Engineer: The target is an archaeal MaoC-like domain-containing protein: MRYEDFKIGYKGEFSMTITEEKNKQFGDLVGDHNPVHFDEKRMKKSIFGRRATNGFLTESIIGSTLVKMFTSEDSIVIALKKEIKLMAPVFIGDTITATVTVKGTYPEKQRLLCDAIVKKQDAAEVVKAEFLVKILEV

The starting design is an antibody Fv: VH: EVQLVESGGGLVQPGGSLRLSCAASGFDITEFWMHWVRQAPGKGLEWVAAIYADDGDTYYADSVKGRFTISADTSKNTAYLQMNSLRAEDTAVYYCSRSGDPQALAVWGQGTLVTVSS VL: DIQMTQSPSSLSASVGDRVTITCRASQDILFFLAWYQQKPGKAPKLLIYSASSLQSGVPSRFSGSRSGTDFTLTISSLQPEDFATYYCQQGYSFRITFGQGTKVEIK

How does it sit?

Analyst: All structures and binding changes here are computed, not measured. Numbering is sequential along each chain, and residues without VH or VL are the target's.

VH Glu31 forms a salt bridge with Lys44, while VH Trp33, Tyr52, Asp55 and Asp57 surround Lys45. CDR-H3 and VL aromatics cover the Ile47–Phe48 loop, and VH Asp101 pairs with Arg50. VL also reaches Pro89, Lys120 and Asp122.

Engineer: Take VH Tyr52→Gln with VL Phe31→Tyr, Phe32→Tyr and Ser50→Val. The originals touch, respectively, Lys45; Phe48, Ala88 and Pro89; Ile47 and Phe48; and Pro89. Does this weaken or strengthen binding?

Analyst: It weakens predicted binding sharply. No reliable pose emerges, so contacts cannot single out a cause.

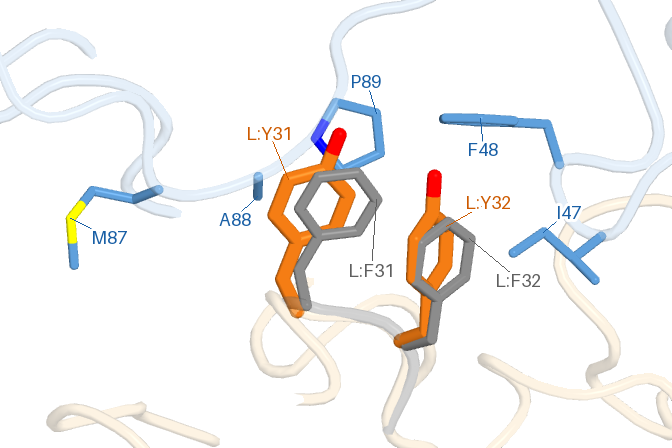
VL Phe31→Tyr and Phe32→Tyr overlaid on the template's pose near Ile47, Phe48 and Pro89, with old side chains gray, new ones orange and target residues blue. These views use one predicted model apiece and draw its polar contacts as dashes; the description keeps to bonds found in a majority of the models.

Engineer: Is the binder improved by VL Phe31→Met alone, replacing the ring against Phe48, Ala88 and Pro89?

Analyst: It appears not; modelled binding is far worse. Methionine keeps only Pro89, suggesting that in this setting it covers the hydrophobic patch less well.

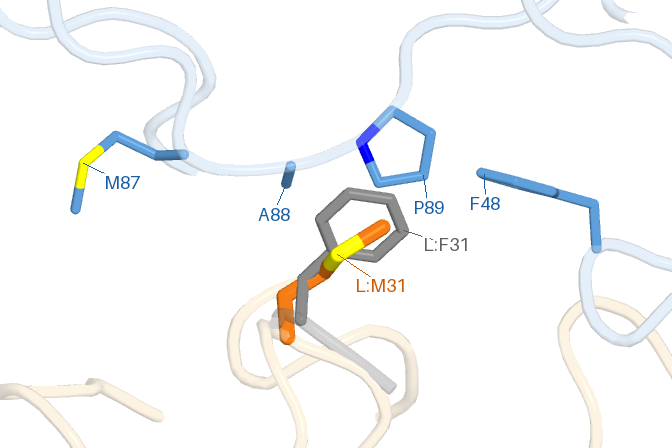
VL Phe31→Met beside Phe48, Ala88 and Pro89.

Engineer: Next, VH Asp54→Glu with VL Phe31→Tyr, Ser52→Asp and Tyr92→Gly. Besides VL Phe31's patch, the old contacts are faint: VH Asp54 with Lys41, VL Ser52 with Ala88, Ala124 and Glu125, and VL Tyr92 with Ile47. Does affinity fall?

Analyst: Yes, predicted affinity falls. VL Asp52 gains Ala124 and VL Phe94 gains Lys45, but VL Tyr31 retains only Pro89. That lost packing may contribute, though the edits are inseparable here.

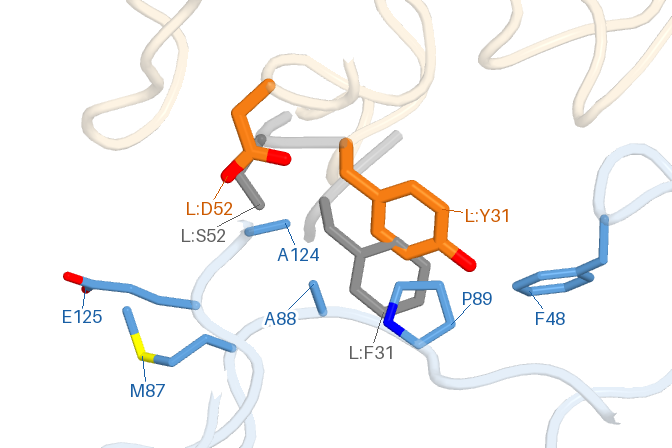
VL Phe31→Tyr and Ser52→Asp near Phe48, Pro89, Ala124 and Glu125.

Engineer: VH Glu31 pairs with Lys44, and VH Pro102 rests on Phe48. VH Glu31→Asp with Pro102→Val: gain, loss or wash?

Analyst: A predicted gain, making this the template. VH Asp31 keeps the salt bridge and adds packing on Lys44. VH Val102 forms a backbone hydrogen bond with Phe48, plausibly because valine has the amide hydrogen proline lacks. Either edit could be responsible.

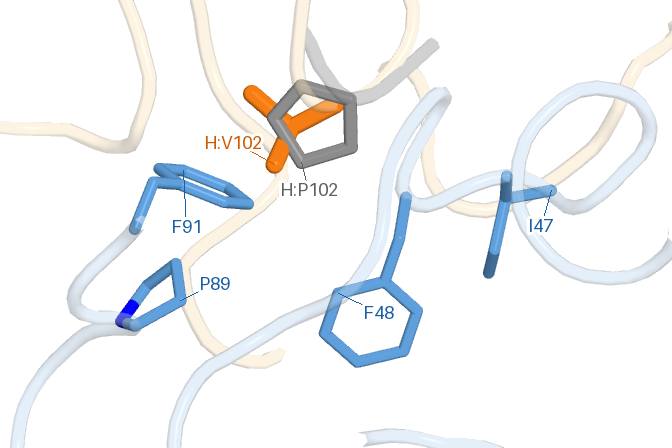
VH Pro102→Val among Ile47, Phe48, Pro89 and Phe91.

Engineer: Now VL Phe31→Met, Ser53→Gly, Tyr92→Ile and Phe94→His. VL Phe31 covers its patch, VL Ser53 hydrogen-bonds to Lys120, VL Tyr92 grazes Ile47, and VL Phe94 lies against Ser46 and Ile47. Weaker or stronger?

Analyst: Stronger in the prediction, and all four carry forward. VL Met31 now reaches Phe48, Ala88 and Pro89, while VL His94 touches Ile47 and hydrogen-bonds to Lys45's backbone. VL Gly53 gives up Lys120, and VL Ile92 stays peripheral. Elsewhere, VL Tyr49 bonds to Asp122 as VL Leu54 lets go, and VH Val102 gains packing while its neighbours shed some contacts. Methionine's poor showing alone suggests its fit depends on its surroundings.

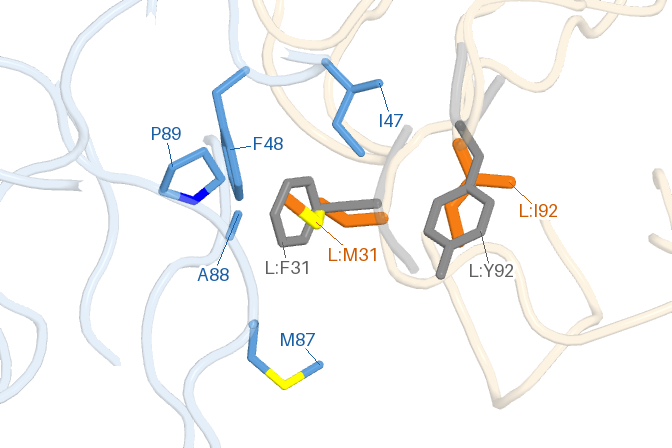
VL Phe31→Met and Tyr92→Ile with Ile47, Phe48, Ala88 and Pro89.

Engineer: In this template, VH Tyr52 lies along Lys44 and Lys45, and VH Asp101 pairs with Arg50 and touches Phe91. Do VH Tyr52→Gly and Asp101→Tyr improve it?

Analyst: Apparently not; predicted binding drops steeply, with no dependable pose. Losing the ring, the charge or both could be responsible.

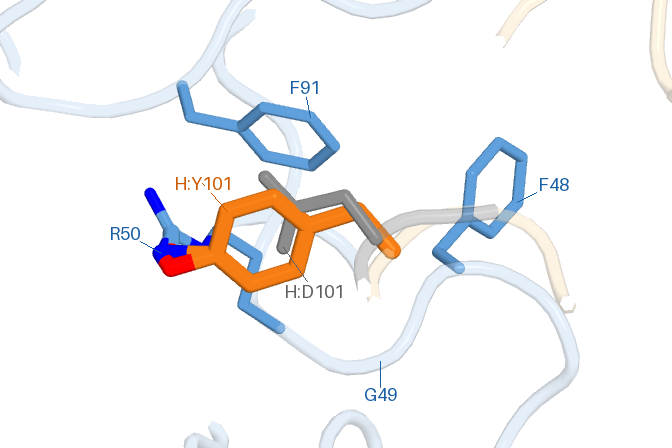
VH Asp101→Tyr near Phe48, Arg50 and Phe91.

Engineer: Does VH Asp55→Gln with Asp101→Tyr reduce affinity? Those aspartates form salt bridges with Lys45 and Arg50, respectively.

Analyst: Yes, computed affinity is much lower. Both replacements hydrogen-bond to and pack against the same partners, but neutral groups probably substitute poorly for charge pairs. VH Val102 also loses Pro89.

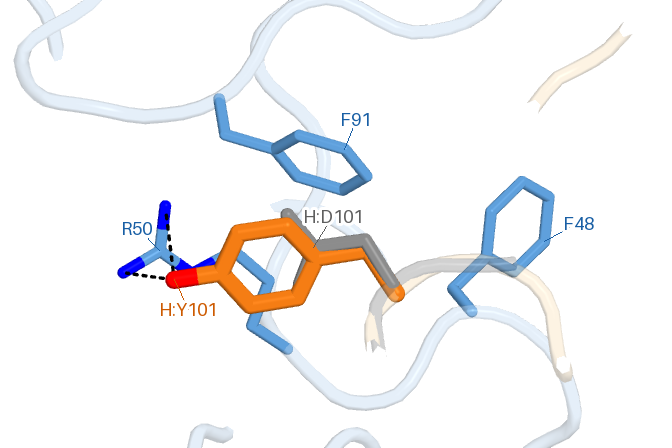
VH Asp101→Tyr alongside Phe48, Arg50 and Phe91.

Engineer: VH Trp33 packs against Lys45 and hydrogen-bonds to its backbone; VH Tyr52 touches both lysines. VH Trp33→Phe with Tyr52→Phe: gain, loss or wash?

Analyst: A large predicted loss. Both rings still pack, but the backbone bond disappears, since phenylalanine lacks the indole NH. That is a likely cause, although the missing tyrosine hydroxyl may also matter.

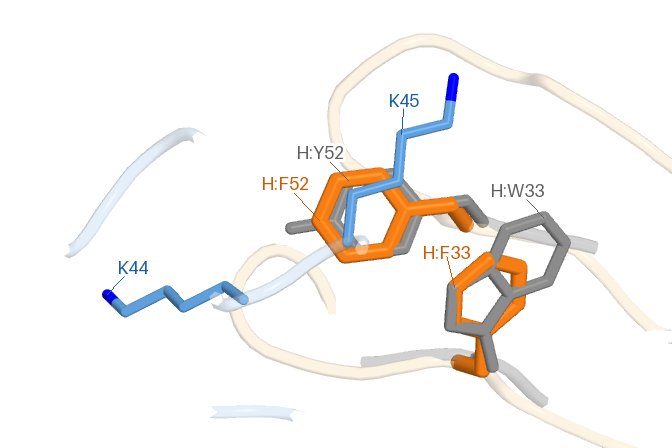
VH Trp33→Phe and Tyr52→Phe beside Lys44 and Lys45.

Engineer: VL Ser50 now only brushes Ala88 and Pro89. Does VL Ser50→Ala weaken or strengthen binding?

Analyst: It strengthens modelled binding and joins the template. Alanine makes no steady target contact, while VH Val102 trades packing on Phe48 for Phe91. Removing a hydroxyl beside a nonpolar patch may help, but the contacts don't settle it.

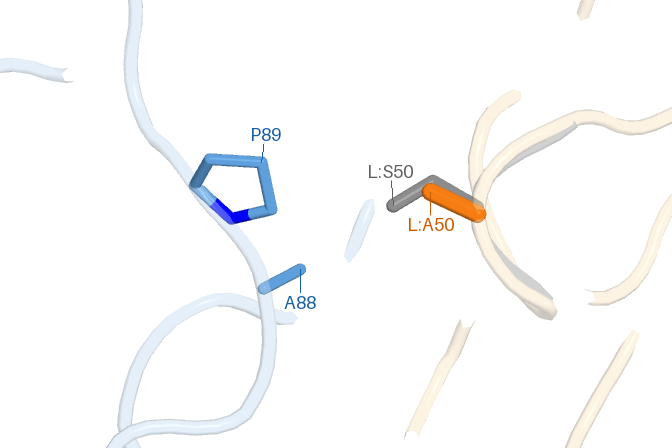
VL Ser50→Ala near Ala88 and Pro89.

Engineer: Framework residue VL Tyr49 hydrogen-bonds to Lys120 and Asp122, and packs against the latter. Is VL Tyr49→His an improvement?

Analyst: It appears not; predicted binding hardly changes, so tyrosine stays. Histidine keeps only the Asp122 bond, and VH Val102 loses Phe91. Perhaps that one bond suffices here.

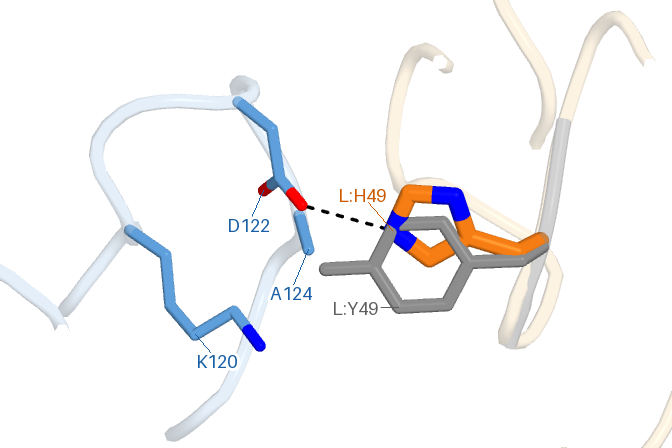
VL Tyr49→His with Lys120, Asp122 and Ala124.

Engineer: VH Val102 bonds to Phe48's backbone and packs against Pro89 and Phe91. Does VH Val102→Gly reduce affinity?

Analyst: Yes, greatly, by prediction. The packing vanishes and the backbone bond shifts to Ile47, which VH Gln103 stops bonding to. VL Tyr49 also loses Lys120. The side chain probably both fills space and holds CDR-H3 in register.

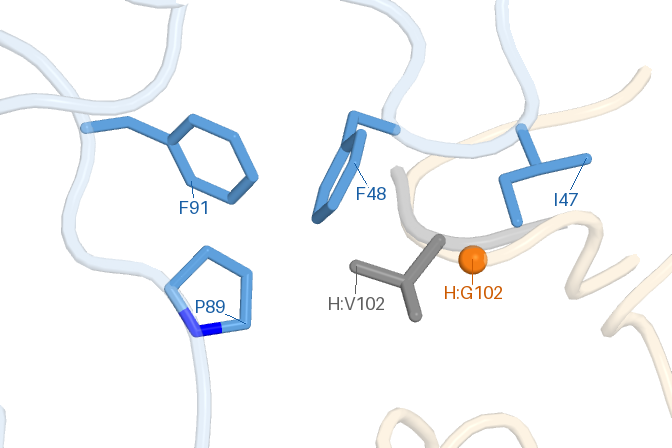
VH Val102→Gly among Ile47, Phe48, Pro89 and Phe91.

Engineer: VL Gly91 just skims Ile47. VL Gly91→Asp: gain, loss or wash?

Analyst: A heavy loss in the model. Aspartate also only skims Ile47, and VH Gln103 even gains a bond to Ser46's backbone, so contacts don't explain it. A charged side chain may fit poorly within the binder here.

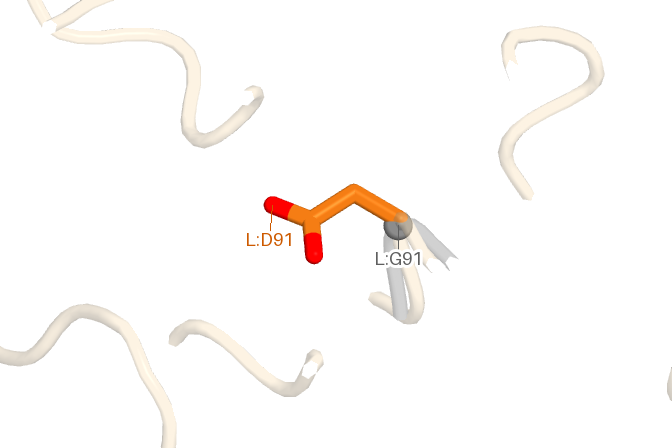
VL Gly91→Asp, with no target residue close enough to draw.

Engineer: Consider VH Trp33→Phe with VL Ile92→Asp. The tryptophan holds Lys45 by packing and a backbone bond; the isoleucine is marginal to Ile47. Weaker or stronger?

Analyst: Weaker, as computed. VL Asp92 stays marginal, the Lys45 backbone bond goes again, and VH Asp31 loses packing on Lys44. This casts suspicion on the phenylalanine without isolating it.

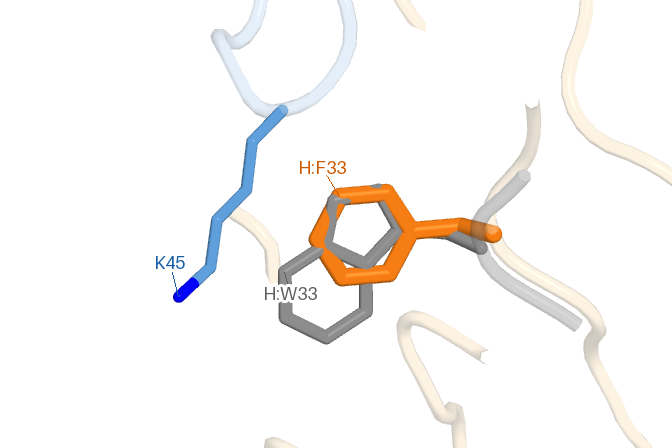
VH Trp33→Phe beside Lys45.

Engineer: VL Gly53 makes only glancing contact with Asp122 and Ala124. Does VL Gly53→Lys improve the binder?

Analyst: It appears not; predicted binding is far worse, without a credible pose. Lysine might crowd this loop or be repelled by Lys120, but no contacts confirm that.

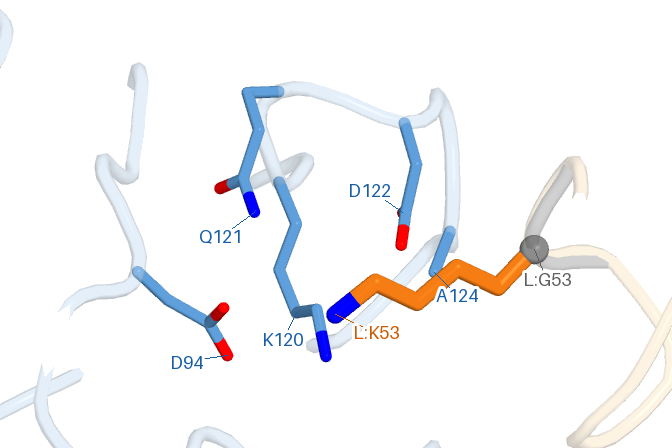
VL Gly53→Lys overlaid on the template's pose near Lys120, Asp122 and Ala124.

Engineer: Take VH Asp31→Ile, Asp54→Asn and Asp101→Tyr with VL Phe32→Tyr. The VH aspartates respectively pair with Lys44, graze Lys41 and pair with Arg50; VL Phe32 covers Ile47 and Phe48. Does affinity fall?

Analyst: Yes, predicted affinity plunges, and the pose is uncertain. Removing two salt bridges is a plausible cause, though no single edit can be blamed.

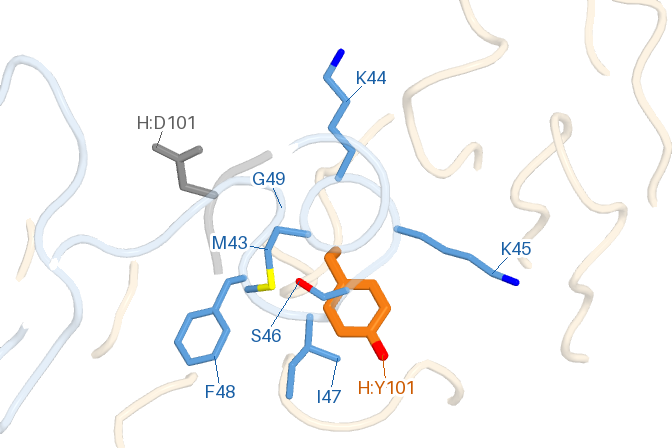
VH Asp101→Tyr overlaid on the template's pose near Lys45, Ile47 and Phe48.

Engineer: Which design comes out best?

Analyst: The template carrying VH Asp31 and Val102 with VL Met31, Ala50, Gly53, Ile92 and His94. Its interface is confidently modelled, and its predicted binding far exceeds the starting design's: VH: EVQLVESGGGLVQPGGSLRLSCAASGFDITDFWMHWVRQAPGKGLEWVAAIYADDGDTYYADSVKGRFTISADTSKNTAYLQMNSLRAEDTAVYYCSRSGDVQALAVWGQGTLVTVSS VL: DIQMTQSPSSLSASVGDRVTITCRASQDILMFLAWYQQKPGKAPKLLIYAASGLQSGVPSRFSGSRSGTDFTLTISSLQPEDFATYYCQQGISHRITFGQGTKVEIK

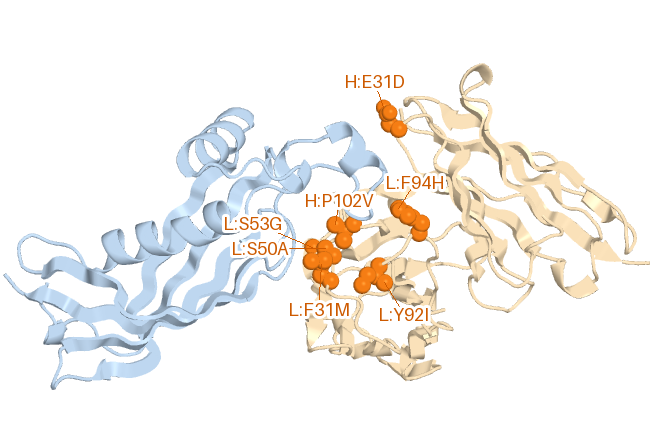
The final complex, target pale blue and binder pale orange, with side chains that differ from the start as orange spheres.

Engineer: So what does this target want?

Analyst: The predictions favor acids facing its basic residues: VH Asp31 at Lys44, VH Asp55 and Asp57 at Lys45, and VH Asp101 at Arg50. They also favor VH Trp33 and Tyr52 flanking Lys45, with VH Trp33 and VL His94 bonding to its backbone. Much of this evidence comes from combined edits.

The nonpolar surface around Ile47, Phe48, Pro89 and Phe91 suits hydrophobic side chains: VH Val102, VL Phe32 and, in the right surroundings, VL Met31. VH Val102 and Gln103 add backbone hydrogen bonds. Facing Asp122, VL position 49 accepts tyrosine or histidine.

The predictions favor small residues at VL positions 50, 53 and 91. They argue against neutralizing the salt bridges, stripping VH Val102's side chain, or introducing VL Lys53 or VL Asp91.